A phenylalanine on a helix of the target, a MerR family transcriptional regulator from Corynebacterium durum, lies at the heart of this binding site, where a 66-residue minibinder gathers nonpolar side chains around its ring. Every structure here is computed, and each verdict on binding comes from assessing a predicted interface, with nothing measured.

Target sequence: MASSEHYSIKQVSEMSGLPPSTLRYYESIGIIPVISRDSSSKQRVYSEDDLGFIKNVACLYGLGLSITDMREYLTNMAGATPVHAHNQVALLQRQAETLEEEAALLESRRRYVAAKVAYWQAVEAGDQETLASADEESRRRSADLRQAIHTMSKRKDNEDSDI

Starting binder: MTPREEYEQTRREFAEAGARLGEAFAEAERLGDDSPETMERLRRLMRDFAEAYVRYTRARERLRAA

Predicted starting complex, target first:
């Protein structure tokens, strides 16, 4: 039953969800192990073990971890001490905060779009009473959206300053 | 070697590979070193890490099945 399956980069991309460019990049910077090449075509030949490891990396990619955080996560994963476990918790808690902020931004966008839909529906209908309330709601959601954008911009500036 | 012994050995080997890779990552980032030599070293250490991970996960599965 054991398969000596070999996969192309396209197949690994489809199975892992990582774009081919990301697979190449992660290999070049040591996030993914060096992949064997076919002696004739020189194309990458991924083993079943390669695919299994890459699927773990794909999960980290999907969480939105930075390269620095991926490296930290992978090396802490190998550690067996309470300190390594503490570091993993701290890393994931930081990422959870980032994801919460992203969810808030997405929600602000959804609310703003909904308010604009209601506004323009009132214009279309000639409904002056609804228009006044829809305009007020639109202004409120615009302020919420600008605040959410500011919060995400401040986070991005902090990440860039660490470079 | 018993499943438990194999698990414990592969766990130690995985932890050692992780420590080496982690030190290399930290050093490269601290120095801003992206030279071809450093990148090649990171790639070799990552290969060792991935191989150790595979051996560890297989040993863990065998222990669980026992």
């Amino acid at each position: 039953m054991a398969s000596s399956e070999h996969y192309s980069i396209k197949q690994v991309s489809e199975m892992s969800g990582l774009p081919p460019s990301t697979l190449r990049y992660y290999e070049s910077i040591g996030i993914i192990p060096v992949i064997s090449r076919d002696s004739s075509s020189k194309q990458r030949v991924y083993s079943e073990d390669d695919l299994g490891f890459i699927k773990n990396v794909a999960c980290l990619y999907g969480l939105g971890l930075s390269i620095t955080d991926m490296r930290e996560y992978l090396t802490n994963m190998a550690g067996a001490t309470p300190v390594h476990a503490h570091n993993q918790v701290a890393l994931l808690q930081r990422q959870a905060e980032t994801l919460e902020e992203e969810a808030a931004l997405l929600e602000s966008r959804r609310r703003y779009v909904a308010a604009k839909v209601a506004y323009w529906q009132a214009v279309e209908a000639g409904d002056q009473e609804t228009l006044a309330s829809a305009d007020e709601e639109s202004r409120r959601r615009s302020a919420d959206l600008r605040q959410a954008i500011h919060t995400m911009s401040k986070r991005k500036d902090n990440e860039d300053s660490d470079i | 070697m018993t499943p438990r012994e194999e698990y414990e050995q592969t766990r130690r080997e995985f932890a050692e590979a992780g420590a080496r890779l982690g030190e290399a990552f930290a050093e490269a980032e601290r120095l801003g070193d992206d030279s071809p030599e450093t990148m090649e070293r990171l790639r070799r250490l990552m290969r060792d890490f991935a191989e150790a991970y595979v051996r560890y996960t297989r040993a863990r599965e065998r222990l669980r099945a026992a």

The binder's second helix meets that ring, target Phe53, with Met46, Phe49, Ala50 and Tyr53. On either side, binder Arg43 hydrogen-bonds to the backbone of target Ser28, and binder Arg58 forms a salt bridge with target Asp49. The first helix lays Phe14, Leu21, Phe25 and Glu29 along the target's helical stretch from Thr68 to Ala78.

Each variant is compared with the reference, the best design so far, and its replacements carry forward only if it becomes the new reference.

## Variant 1: A15S

Is A15S predicted to harm or help the complex?

Prediction: Neither; it is roughly neutral, and the reference stands. On the binder's first helix, alanine and serine alike only graze target Ala78, so the added hydroxyl probably has little to act on.

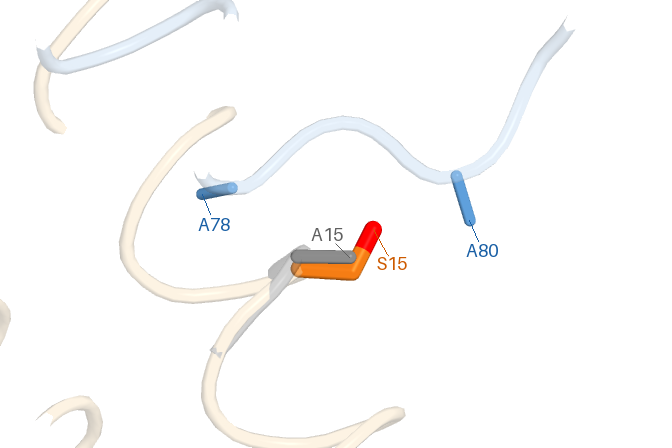
A15S near target Ala78 and Ala80, with the old side chain gray, the new one orange and target residues blue. In every panel, a dashed line is a polar contact in that particular model; some don't hold up in repeat predictions, and the text doesn't count them.

## Variant 2: R43T and M46I

Assume R43T and M46I are introduced. Is binding predicted to drop?

Prediction: Yes, sharply. In the reference, binder Arg43 touches target Ser28 and Val34, while Met46 spans the target's Gly30 to Pro33 loop and Phe53. The variant cannot be placed reliably. Both new side chains branch near the backbone and may lack the necessary reach.

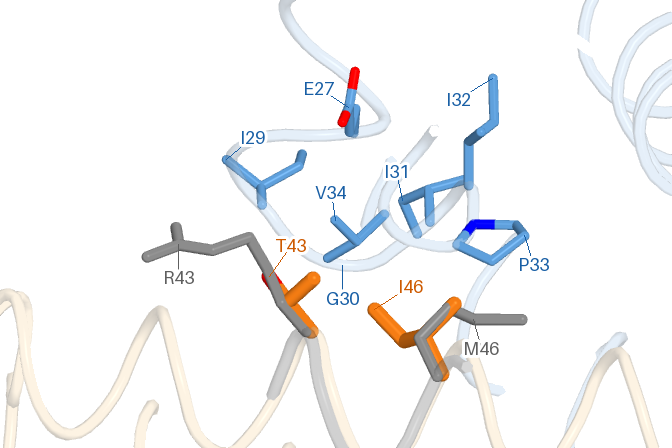
R43T and M46I, overlaid on the reference pose, beside target Glu27 and Ile29 through Val34.

## Variant 3: R11Q

Is predicted binding lower or higher after R11Q?

Prediction: Higher, and this becomes the reference. Arg11, on the binder's first helix, only brushes target Ala80, and glutamine makes no lasting contact. The contacts do not explain the gain.

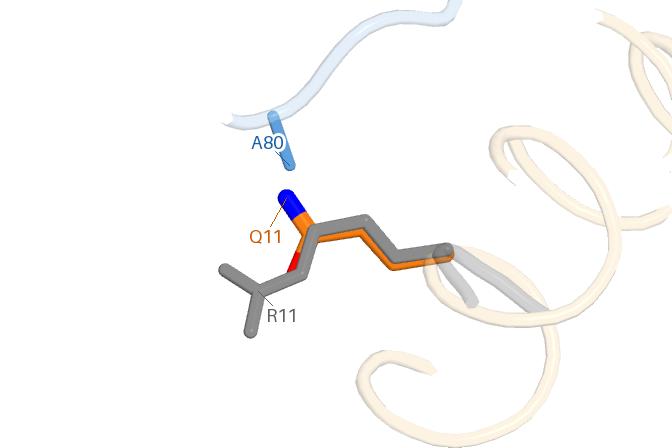
R11Q beside target Ala80.

## Variant 4: M46T

With M46T, is modelled binding tightened or loosened?

Prediction: Loosened, by the look of it. Threonine hydrogen-bonds to the backbone of target Gly30 and still meets Ile32 and Pro33, but loses methionine's contacts with Ile31 and Phe53. The new bond apparently cannot repay the lost nonpolar packing.

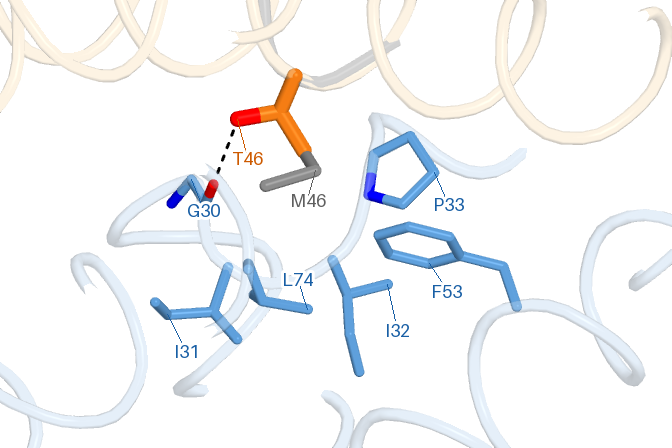
M46T with target Gly30 through Pro33, Phe53 and Leu74.

## Variant 5: F25A and F49M

Does the variant with F25A and F49M show enhanced predicted affinity?

Prediction: No, greatly diminished, and no convincing complex emerges. In the reference, binder Phe25 rests against target Arg71 and Thr75, and binder Phe49 sits among target Phe53, Leu74, Met77 and Ala78. Losing both rings probably strips packing from both helices, though their shares cannot be separated.

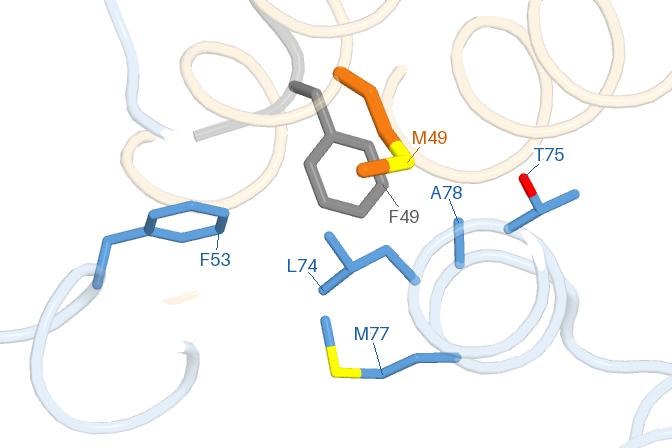
F49M among target Phe53, Leu74, Met77 and Ala78.

## Variant 6: F25P and R43T

Are F25P and R43T expected to make the binder stick better?

Prediction: No, they make binding much worse, leaving the binder's position uncertain. They remove the ring against target Arg71 and Thr75 and the arginine bonded to Ser28. Proline, lacking a backbone amide hydrogen, may also distort the first helix.

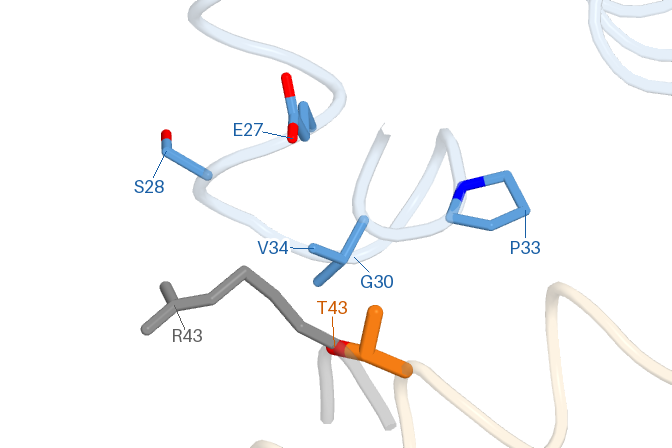
R43T near target Glu27, Ser28 and Val34.

## Variant 7: F14R and A15Q

Are F14R and A15Q harmful or helpful to the modelled complex?

Prediction: Very harmful, with no dependable binding arrangement. Binder Phe14 ordinarily covers target Met77 and Ala78, a nonpolar patch likely to suit charged arginine poorly. Ala15 is peripheral on the binder, but a cost from glutamine cannot be excluded.

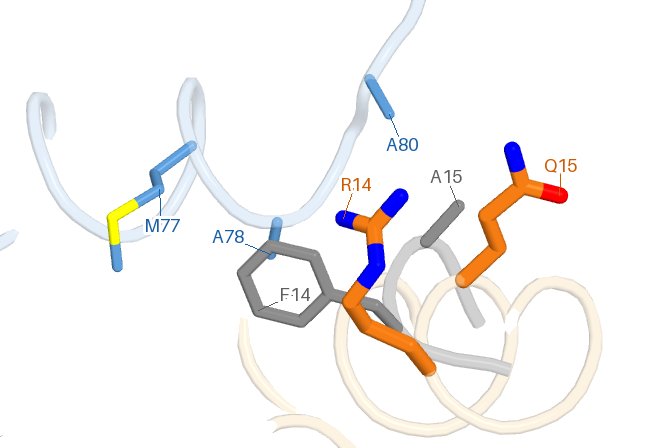
F14R and A15Q beside target Met77, Ala78 and Ala80.

## Variant 8: F49V and R58V

Suppose F49V and R58V are made. Is binding predicted to fall?

Prediction: Yes, steeply, and the binder finds no clear seat. Valine is probably too short to fill binder Phe49's place between target Phe53 and Met77, and at position 58 it has no charge to pair with target Asp49.

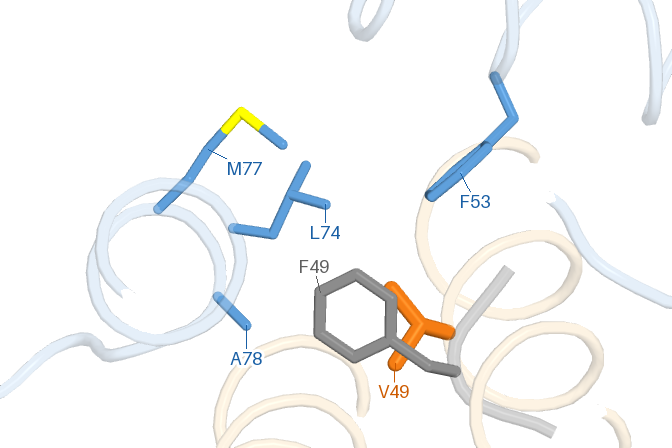
F49V facing target Phe53, Leu74, Met77 and Ala78.

## Variant 9: R43K and R58V

Is computed binding lower or higher after R43K and R58V?

Prediction: Much lower, with the complex poorly defined. Lysine keeps the positive charge but may not reproduce arginine's hydrogen bond to target Ser28. Valine again rules out the salt bridge to target Asp49, so lysine's own effect is unknown.

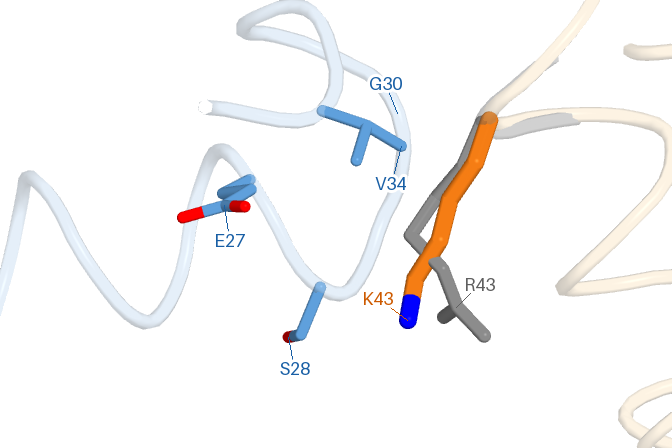
R43K, superimposed on the reference pose, near target Glu27, Ser28 and Val34.

## Variant 10: F14I and A50M

With F14I and A50M, does predicted binding tighten or loosen?

Prediction: It appears to loosen. Isoleucine keeps target Ala78 but loses Met77, while methionine adds target Asp49 to alanine's contacts with Pro33 and Phe53. Elsewhere, binder Met46 gains target Leu74 and binder Arg47 gains Val34, but binder Phe49 leaves Ala78 and Tyr53 loses its hydrogen bond to target Asn56. The extra bulk at position 50 may shift the helix, trading established contacts for less useful ones.

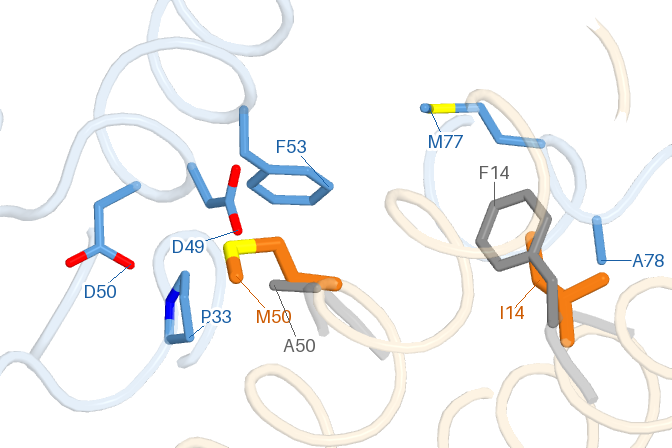
F14I and A50M with target Pro33, Asp49, Phe53, Met77 and Ala78.

## Variant 11: G18V and M46W

Do G18V and M46W enhance predicted affinity over the reference?

Prediction: No, it is greatly diminished, and no trustworthy fit appears. Binder Gly18 lightly touches target Thr75 and Ala78, and Met46 already fits against the target loop and Phe53. Enlarging both plausibly crowds the interface.

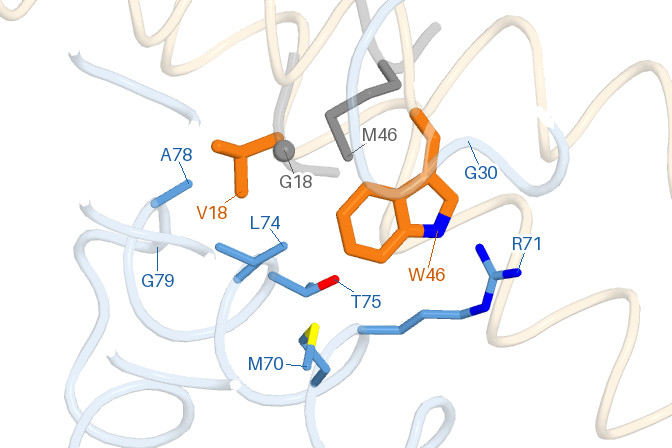
G18V and M46W near target Gly30, Leu74, Thr75 and Ala78.

## Variant 12: A15I and F25V

Should we expect the binder to stick better with A15I and F25V?

Prediction: No, binding becomes much worse and the placement unreliable. Valine probably cannot cover target Arg71 and Thr75 as phenylalanine does, while isoleucine adds bulk near target Ala78. Both branch close to the backbone, which may also strain the first helix.

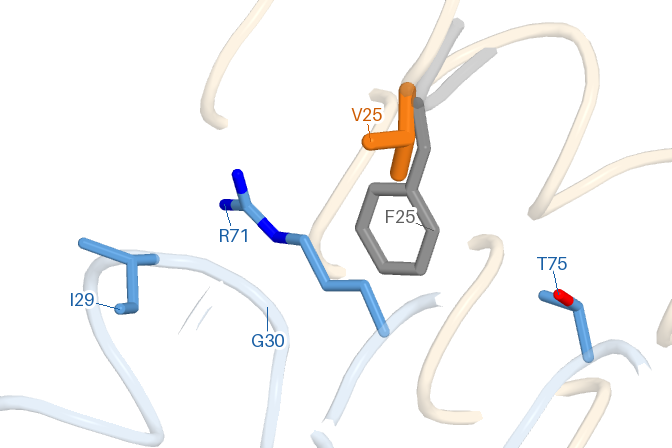
F25V, laid onto the reference pose, near target Ile29, Gly30, Arg71 and Thr75.

## Variant 13: M39L

Is M39L harmful or helpful to the predicted complex?

Prediction: Helpful, and it joins R11Q in the reference. Met39, on the binder's second helix, only skims target Ser28, whereas leucine settles against target Ile29. This added nonpolar contact at the edge of the site likely accounts for the gain.

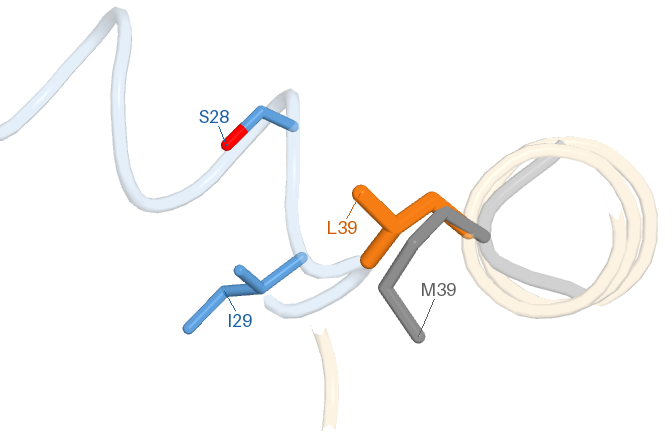
M39L beside target Ser28 and Ile29.

## Variant 14: F25W and M46S

Assume F25W and M46S are introduced. Is binding expected to drop?

Prediction: Yes, it drops. Tryptophan keeps target Arg71 and Thr75, and exchanges Gly30, which phenylalanine touches in this reference, for Ile31 and Leu74. Serine hydrogen-bonds to the backbone of target Gly30 but gives up Ile31, Ile32, Pro33 and Phe53. Binder Arg47 gains contact with target Pro33, a backbone hydrogen bond to Val34 and a salt bridge to Asp50. Losing methionine's packing probably outweighs these additions.

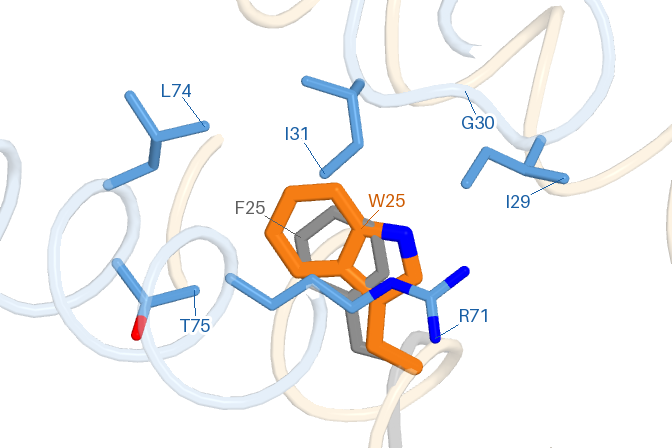
F25W among target Gly30, Ile31, Arg71, Leu74 and Thr75.

## Variant 15: M46T alongside Leu39

Is predicted binding lower or higher after M46T, now that the binder carries Leu39?

Prediction: Lower. Threonine again bonds to the backbone of target Gly30 while losing Ile31 and Phe53. Binder Arg47 gains a hydrogen bond to the backbone of target Val34, but binder Tyr53 parts from target Phe53. Polar additions again seem a poor exchange for packing around that ring.

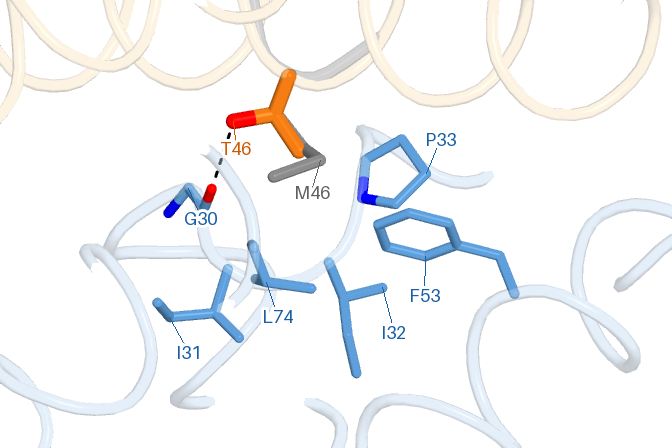
M46T beside target Gly30 through Pro33 and Phe53.

## Variant 16: A50T and R58I

With A50T and R58I, is modelled binding tightened or loosened?

Prediction: Greatly loosened, it seems, with no well-defined complex. Threonine may be too bulky or polar for alanine's spot against target Pro33 and Phe53, and isoleucine cannot form the salt bridge to target Asp49. Either could be responsible.

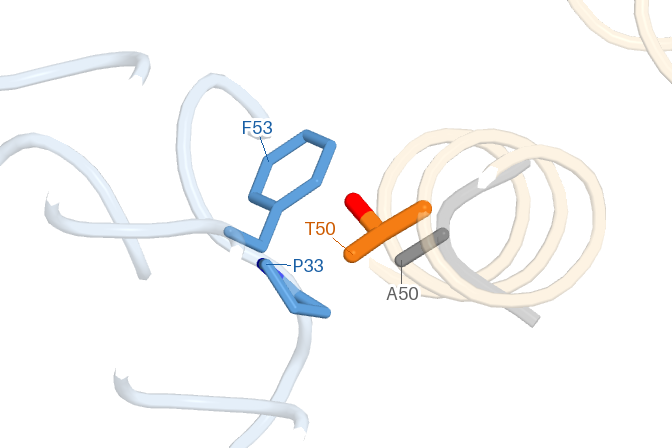
A50T, overlaid on the reference pose, with target Pro33 and Phe53.

## Variant 17: F14Y and R58Q

Does the variant with F14Y and R58Q show enhanced computed affinity?

Prediction: No, diminished. Tyrosine preserves the contacts with target Met77 and Ala78, but neutral glutamine scarcely reaches target Asp49. The missing salt bridge is a likely cause, although binder Phe49 also loses touch with target Met77.

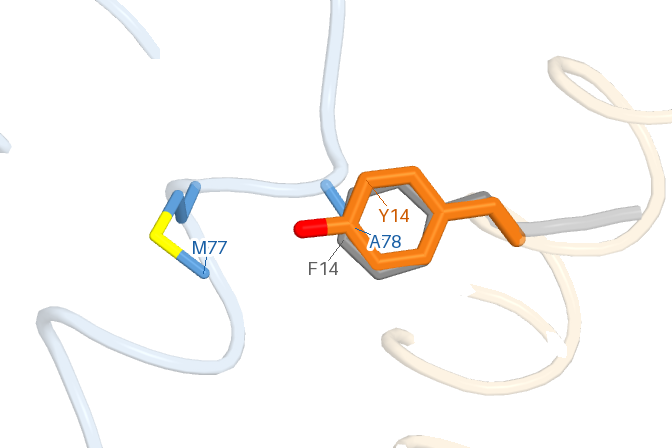
F14Y beside target Met77 and Ala78.

## Variant 18: F25W and L42I

Are F25W and L42I predicted to make the binder stick better?

Prediction: Yes, they improve binding, and both enter the reference. Tryptophan keeps target Arg71 and trades Gly30 and Thr75 for Leu74. Isoleucine, like leucine, grazes target Ile29 and Gly30, but no longer Arg71. Binder Glu29 loses its contact with target Thr68 and a salt bridge to Arg71. The larger ring reaching nonpolar Leu74 may compensate, but neither replacement is tested alone.

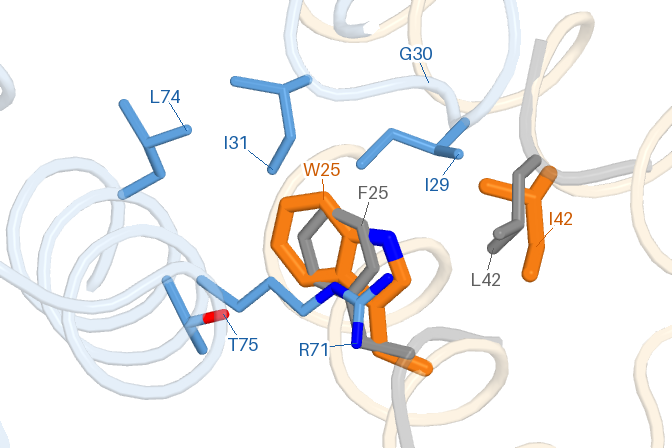
F25W and L42I near target Ile29, Gly30, Arg71 and Leu74.

## What this target wants

The best design overall is variant 18, carrying R11Q, F25W, M39L and L42I. It has a confidently modelled interface and is predicted to bind far better than the start.

Final binder: MTPREEYEQTQREFAEAGARLGEAWAEAERLGDDSPETLERIRRLMRDFAEAYVRYTRARERLRAA

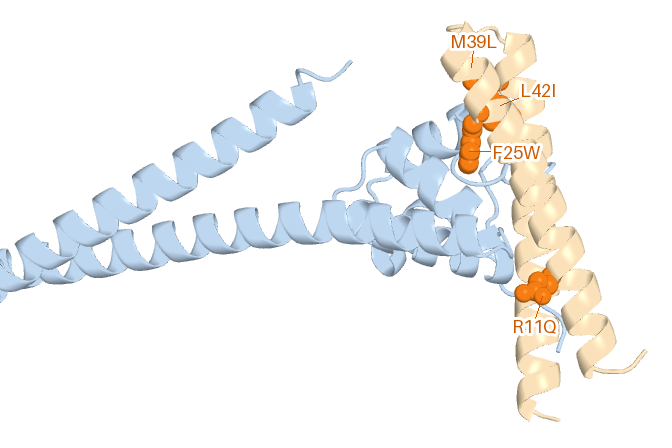
The final complex, with the target pale blue, the binder pale orange and side chains that differ from the start as orange spheres.

The predictions favor a nonpolar core around target Phe53: long, flexible Met46 reaching across the loop, aromatic Phe49, small Ala50, and Tyr53, which also hydrogen-bonds to target Asn56. They favor arginines on the flanks, binder Arg43 for the backbone of target Ser28 and Arg58 for target Asp49, where binder Val54 also rests.

On the binder's first helix, they favor rings at position 14, against target Met77 and Ala78, and at 25, against target Arg71 and Leu74. At the binder's margins, they prefer Gln11 and Leu39, with Ile42 accompanying Trp25.

They disfavor short polar residues at position 46, even when these add hydrogen bonds. Removing the rings or flanking arginines, or enlarging binder Gly18 or Ala50, also fares poorly, though that evidence comes from paired replacements.